Nanobody variants against a Trichococcus AraC-type regulator

The target is an AraC-type helix-turn-helix transcription regulator from Trichococcus: MVYEYCAAVRDFSTRHYSLLVKKAVNYIHMHLEEDLSLSIIADELYVNASHLSRKFKAETSKSIVDYINQKRIEEAKRYLERGNVSITEVALMVGFNDLNYFSRVFKKTTSLSPSQYSKHCFTET

The starting nanobody, numbered sequentially rather than by an antibody scheme, is: QLQLVESGGGLVQAGGSMRLSCAASRNIDDPIVGWHRQAPGKQRELVAKIFRRHTYYADSVKGRFTISRDNTKNTVYLQMNSLKVEDTAVYYCAAFEKSSYSFYWGQGTQVTVSS

In silico complex, binder last:
Amino acid sequence: MVYEYCAAVRDFSTRHYSLLVKKAVNYIHMHLEEDLSLSIIADELYVNASHLSRKFKAETSKSIVDYINQKRIEEAKRYLERGNVSITEVALMVGFNDLNYFSRVFKKTTSLSPSQYSKHCFTET
Amino acid sequence: QLQLVESGGGLVQAGGSMRLSCAASRNIDDPIVGWHRQAPGKQRELVAKIFRRHTYYADSVKGRFTISRDNTKNTVYLQMNSLKVEDTAVYYCAAFEKSSYSFYWGQGTQVTVSS
């Protein structure tokens, strides 16, 4: 009973995307460090870019650019937590091409600069 | 360990061409390879990047620079055409090997473009 309630709550909270949006999300996750844009993803999925853009935002509540940036920041946090990599290296490893832009997006997302975030990970060890 | 060795830098006149090479001491598994540059008093910037069939170029070099890879030689090239004085910098090769979470830098090669 408790297990079934927890399973049902998990299922209820799970967002079901259309096949097109699921493919776009999967492509983004598999190619996160690469040059990604609406046109590149639309070409890869053999769909119209405007159609993908509207459907993606309708289902995810985010633009493709914002979604990509968010996922790149999530991955960047994991690299910073492992240590032994510079901020510049992390930005490049997760697909940012401009360190200043990376730092702005990172701070907007996490409320800390990449440097501040890294220090929080290692001052306790 | 892995070494990256840049070559091909030097002095060239504005409008000229130059090709940089970055040779890896071993095969790198599925690498992301980039060329970066740092001019005096400036921060290091990514110039071009290659991963599998995908390339990236900074706006300042699009249409003038071409990155390419020869997997049989473990070498990445940067062909630089229509060089400008503002392209003067130390150029660094960098490679990321995702399977090992390892990032490697070369020692850099000077490119000087004279007017």
């Amino acid at each position: 009973m408790v297990y079934e309630y927890c399973a049902a709550v998990r299922d209820f909270s799970t967002r079901h995307y259309s096949l097109l949006v699921k493919k776009a999300v999967n492509y983004i996750h598999m190619h996160l460090e690469e040059d990604l844009s609406l046109s590149i993803i639309a070409d890869e999925l053999y769909v119209n870019a405007s159609h993908l853009s509207r459907k993606f935002k309708a289902e995810t509540s985010k633009s493709i650019v914002d979604y990509i940036n968010q996922k790149r920041i999530e991955e960047a946090k994991r690299y910073l937590e492992r240590g032994n990599v510079s901020i510049t290296e992390v930005a490049l490893m997760v697909g940012f091409n401009d360190l200043n832009y990376f730092s702005r997006v990172f701070k907007k997302t996490t409320s800390l600069s990449p440097s501040q975030y890294s220090k929080h990970c290692f001052t306790e060890t | 360990q892995l070494q990256l060795v840049e070559s091909g830098g030097g002095l060239v006149q504005a409008g000229g061409s130059m090709r940089l090479s970055c040779a890896a001491s071993r095969n790198i598994d599925d690498p992301i390879v980039g060329w970066h540059r740092q001019a005096p008093g400036k921060q290091r910037e990514l110039v071009a990047k290659i991963f599998r069939r995908h390339t990236y170029y900074a706006d300042s070099v699009k249409g003038r620079f071409t990155i390419s890879r020869d997997n049989t030689k473990n070498t990445v090239y940067l062909q630089m055409n229509s060089l400008k004085v503002e392209d003067t910098a130390v150029y660094y090769c960098a490679a990321f090997e995702k399977s090992s979470y390892s990032f490697y830098w070369g020692q850099g090669t000077q490119v000087t473009v004279s007017s």

Every structure and binding effect described here is a computational prediction, not a measurement.

The F103S swap in the binder's CDR3 is predicted to reduce binding relative to the starting design. The phenylalanine rests against E89, L92 and M93 on a target helix. The serine variant cannot be placed reliably, so the loss of hydrophobic cover is only a likely explanation. The starting design remains the current lead.

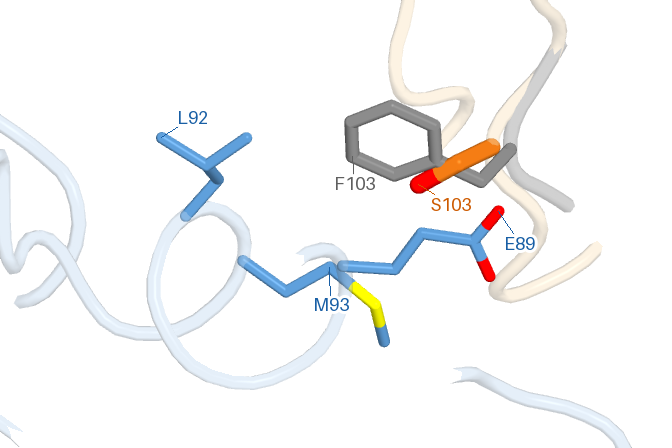
F103S laid onto the earlier design's pose, with the old side chain gray, the new one orange and target E89, L92 and M93 blue. Throughout, dashed lines are the polar contacts of just the one model drawn; only those that persist from model to model count as bonds in the text.

Carrying F51S in CDR2, the modelled complex appears far more stable than the current lead. The ring lies against target loop residues E33 and E34, whereas serine only grazes E34. Binder R52 loses its salt bridge to E34, but binder K49 and K98 gain bridges to target D35 and E34, respectively. Removing bulk probably lets these lysines settle against the acidic loop. This variant becomes the current lead.

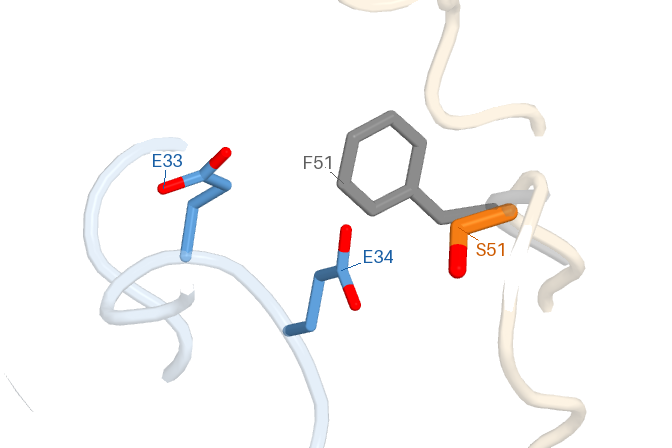
F51S beside target E33 and E34.

Relative to the current lead, F103M makes the predicted interaction neither stronger nor weaker. Methionine still covers target E89 and L92, though it lets go of M93. Taken with the serine result, this suggests that the site needs a sizeable hydrophobic group but can do without a ring. The lead keeps F103.

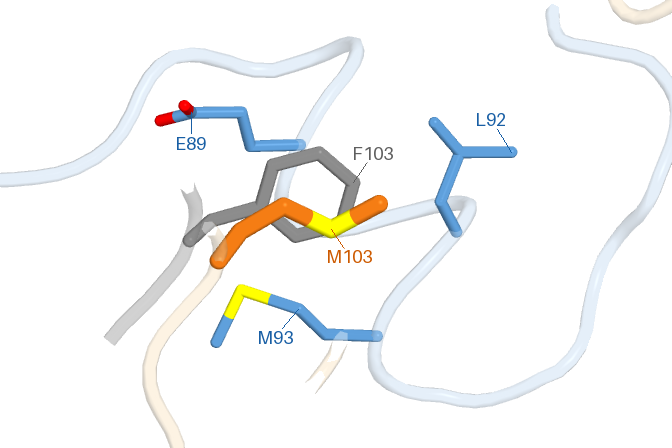
F103M with target E89, L92 and M93.

The H54R swap in CDR2 does essentially nothing to predicted binding. Arginine keeps the histidine's contact with target I40 and adds a salt bridge to target E44, while binder K49 loses its bridge to target D35. The gain and loss may offset each other, and the swap is not kept.

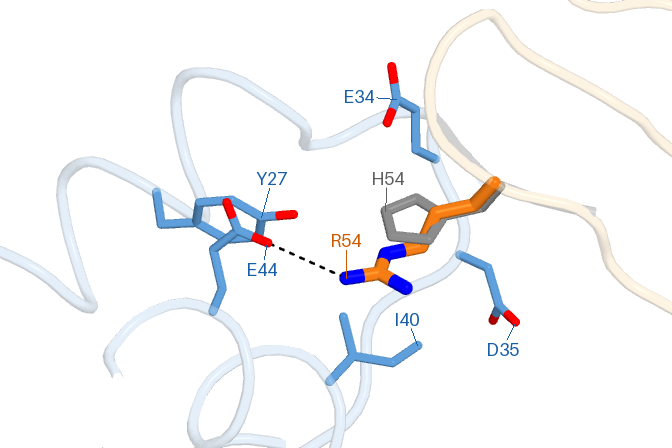
H54R with target D35, I40 and E44.

With Y101K in CDR3, the computed complex appears more stable than the current lead. Tyrosine simply leans on target Y79. Lysine preserves that contact and adds a salt bridge to target E75 and a backbone hydrogen bond with target R82. These gains seem to outweigh binder K98 coming away from target E33. The current lead now carries F51S and Y101K.

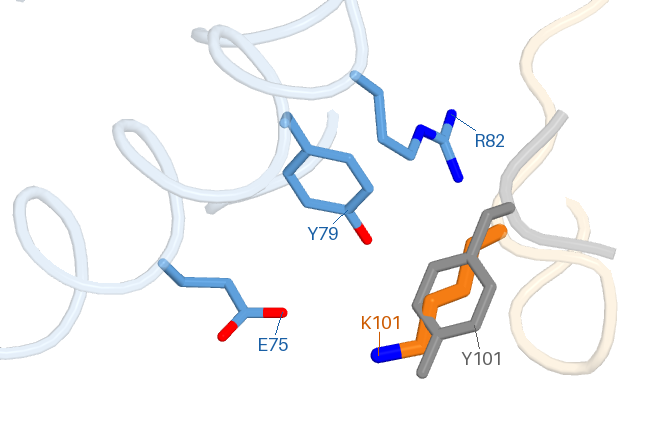
Y101K beside target E75, Y79 and R82.

Against this new lead, D30S in CDR1 makes the predicted interaction weaker. The aspartate sits near the like charge of target E34, so removing it might look helpful. But serine finds no lasting contact, and binder R53 loses both its packing against target H31 and its bridge to E34. Perhaps the aspartate helps position that arginine. D30 stays.

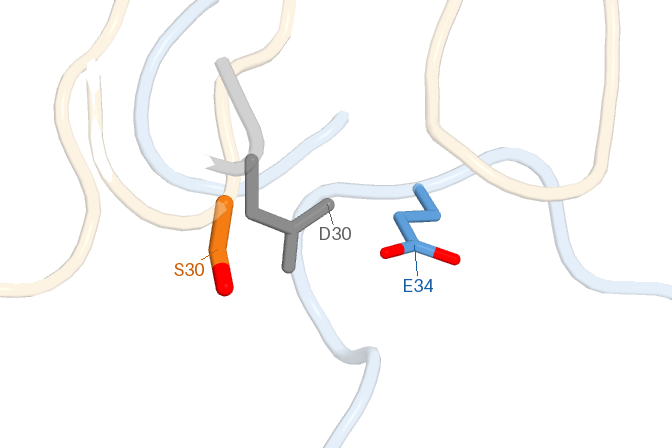
D30S near target E34.

The S51K variant is predicted to reduce binding sharply. Where serine just brushes target E34, lysine lies against it and pairs with target E33, as binder K98 now does too. However, binder R53 loses its hold on target H31 and E34. Since phenylalanine also does much worse than serine, this position probably has little room, whatever the charge. The lead retains S51.

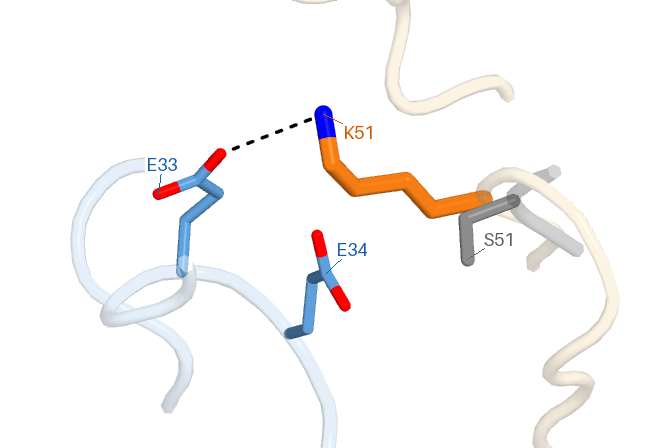
S51K with target E33 and E34.

Carrying K98H in CDR3, the modelled complex appears less stable than the current lead. The lysine's salt bridge to target E34 gives way to a glancing contact with E33, and binder K101 slips off target Y79. Histidine, shorter and mostly uncharged, is presumably a poorer partner for the acidic loop, and K98 is kept.

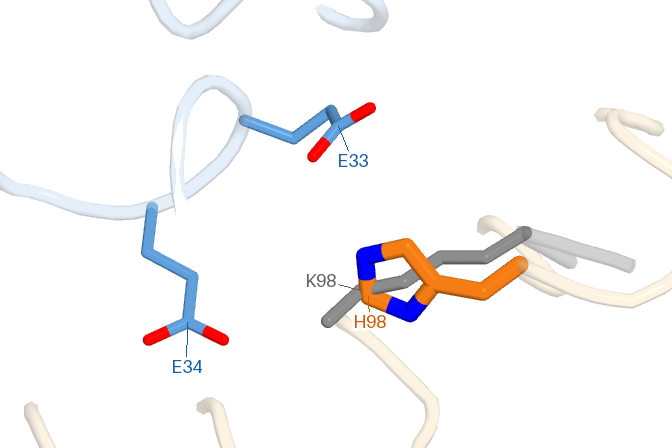
K98H beside target E33 and E34.

Relative to the current lead, R53G in CDR2 weakens the computed interaction. Arginine lies along target H31 and E34 and forms a salt bridge with the latter, while glycine has no side chain to offer. This supports the idea that the arginine's contacts matter in their own right. The swap is dropped.

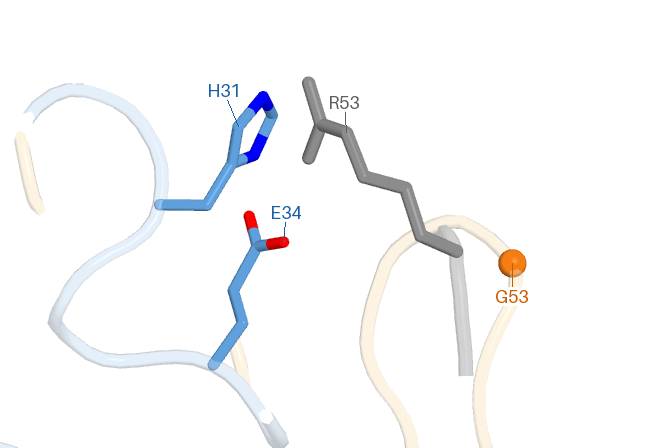
R53G with target H31 and E34.

The predicted effect of I32R in CDR1 is a large drop in binding. Isoleucine rests on target E33, while arginine also reaches M93 and hydrogen bonds to the target backbone at E33, L92 and M93. Around it, binder K98 trades target E34 for E33, binder F96 leaves E33, and binder K101 leaves target Y79. Accommodating the long, charged side chain apparently costs more than its new bonds return, so I32 stays.

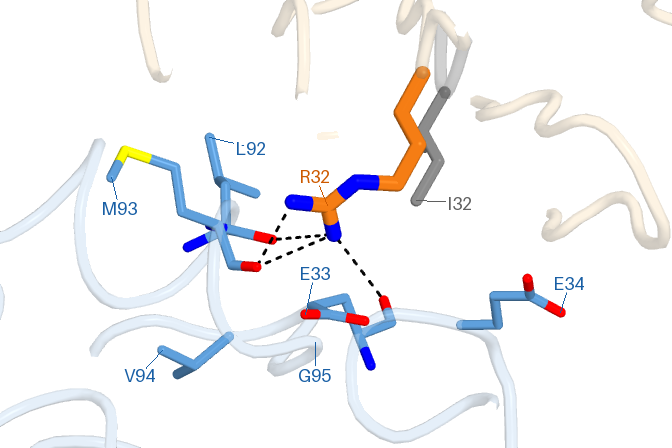
I32R among target E33, E34, L92 and M93.

With H54R now placed in the lead that includes K101, the modelled complex appears about as stable as without it. Arginine again touches target I40 and bridges to E44, this time with no loss elsewhere. That suggests the extra bridge is simply worth little, as is common when water competes for the charges. The lead keeps H54.

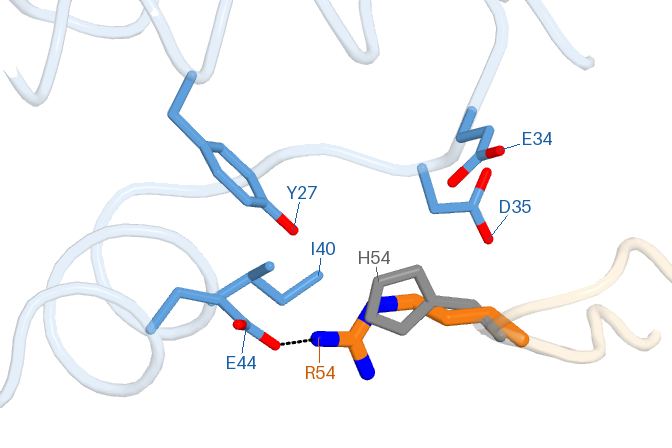
H54R with target Y27, I40 and E44.

Compared with the current lead, D30I makes the predicted interaction weaker. Isoleucine removes the like charge near target E34 but makes no persistent contact. Binder R53 abandons target H31 and E34 for E44, and binder K98 loses its own E34 bridge while gaining contacts with target M30 and E33. As with serine, an indirect role for the aspartate seems likely, and it is retained.

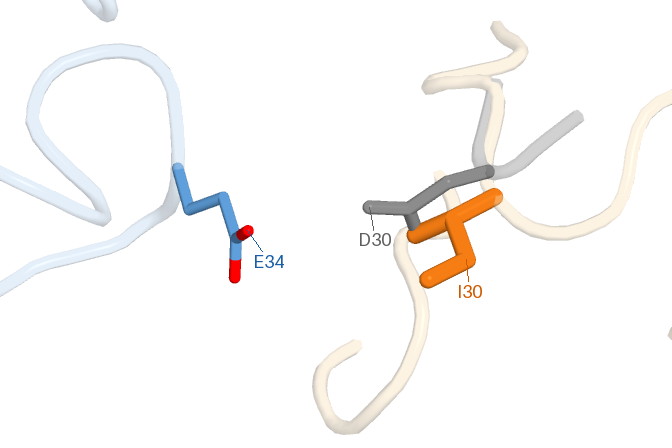
D30I near target E34.

The F96W swap in CDR3 is expected to reduce binding. Phenylalanine spans target E33 and M93, whereas tryptophan keeps M93 but exchanges E33 for Y79. Binder R53 loses its bridge to target E34, although binder K98 gains one to E33. The larger ring may shift the fit along the acidic loop, and it is not carried forward.

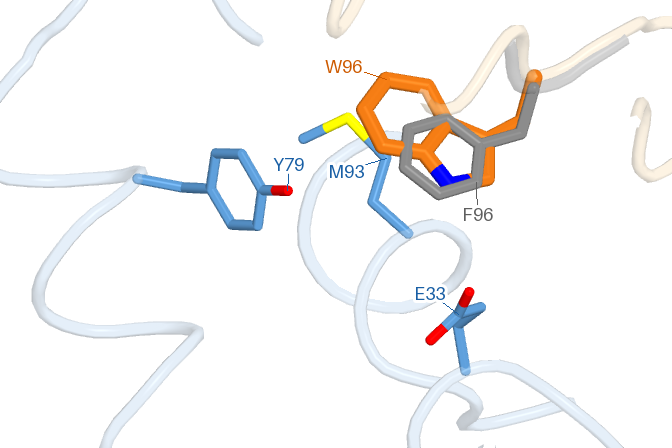
F96W among target E33, Y79 and M93.

Carrying I32M, the computed complex appears less stable than the current lead. Methionine only skims target E33 and L92, where isoleucine sits properly against E33. A compact, branched side chain may fill this space better than a flexible one. The lead is unchanged.

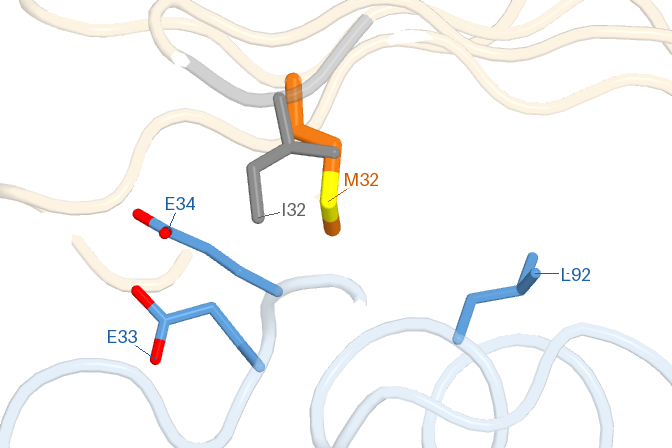
I32M with target E33, E34 and L92.

Relative to the current lead, Y56H in CDR2 leaves the predicted interaction about the same. Both rings lie against target N97, and histidine adds a hydrogen bond to it. The new bond may do little more than replace one with water. Y56 is kept.

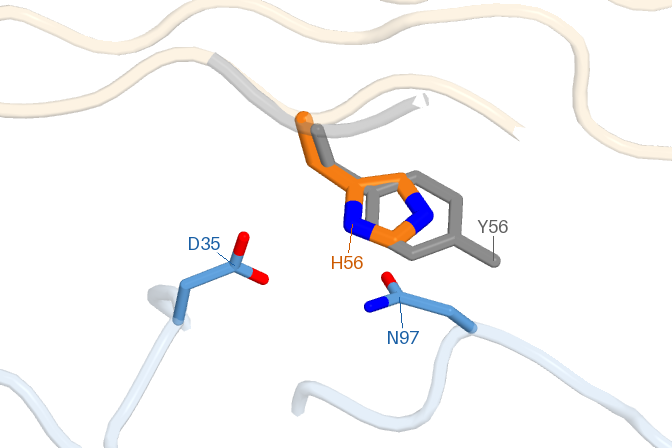
Y56H beside target D35 and N97.

The K101V variant lowers predicted binding. Valine still contacts target Y79 but gives up the bridge to E75 and the backbone hydrogen bond with R82, and binder R53 loses its bridge to target E34. Tyrosine and valine both reach Y79 and both trail lysine, which points to the value of its length and charge. K101 stays.

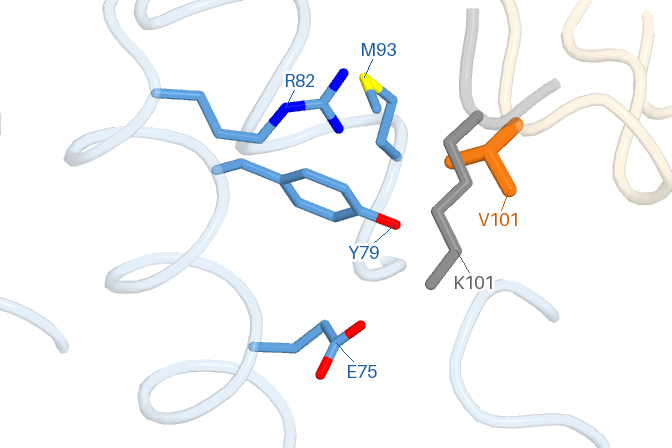
K101V with target E75, Y79 and R82.

With I32Y, the modelled complex appears less stable than the current lead. Tyrosine exchanges the packing against target E33 for a hydrogen bond to the backbone of target L92, and binder K98 moves its bridge from target E34 to E33. As with arginine and methionine, a longer side chain seems to fit less well than isoleucine, which is retained.

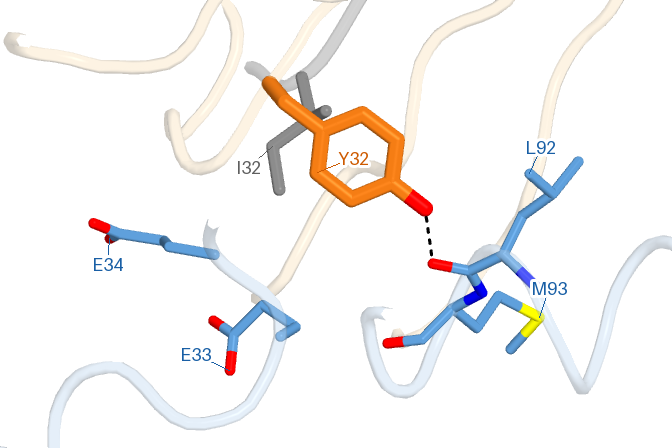
I32Y among target E33, E34, L92 and M93.

Relative to the current lead, K49H in CDR2 makes the predicted interaction far weaker. Lysine ties two target loops together, through a salt bridge to D35 and a hydrogen bond to N97. The variant's docking is too uncertain to read, but histidine plausibly lacks the reach and charge to do both jobs. The lead keeps K49.

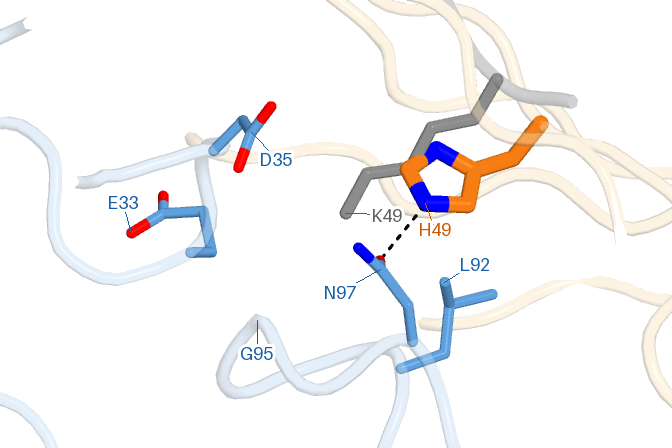
K49H with target E33, D35 and N97.

The best design overall carries F51S and Y101K, and is predicted to bind far better than the start, with moderate confidence in its modelled interface. Its sequence is: QLQLVESGGGLVQAGGSMRLSCAASRNIDDPIVGWHRQAPGKQRELVAKISRRHTYYADSVKGRFTISRDNTKNTVYLQMNSLKVEDTAVYYCAAFEKSSKSFYWGQGTQVTVSS

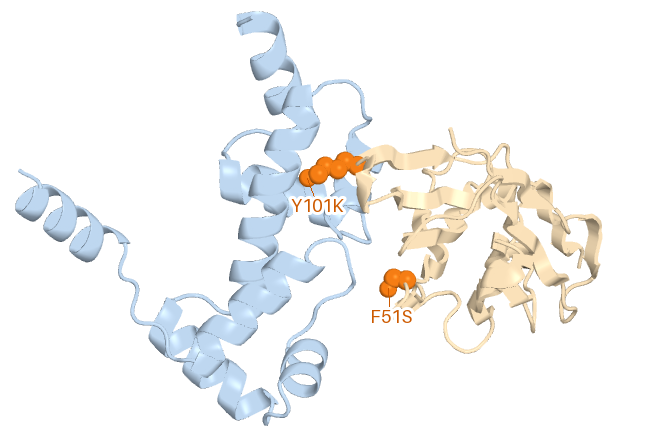
The whole final complex, with the target pale blue, the binder pale orange and the side chains of F51S and Y101K as orange spheres.

The predictions favor long, positive side chains facing the target's acidic patches: binder K49 at target D35, binder R53 and K98 at target E34, and binder K101 at target E75. On the binder they also favor a small serine at 51, isoleucine at 32, phenylalanine over tryptophan at 96, and aspartate at 30 despite its like-charged neighbor. The target helix bearing E89, L92 and M93 suits a large hydrophobic residue at binder 103, either phenylalanine or methionine. Binder positions 54 and 56 tolerate the swaps tried, while the framework contacts from H36, L46 and W105 are untested.

The predictions disfavor extra bulk at binder 32, 51 or 96, a small polar residue at 103, and removal of those positive charges. A new hydrogen bond or salt bridge is not enough to justify a swap, particularly when it comes at the expense of the bridges from binder R53 and K98 to target E34.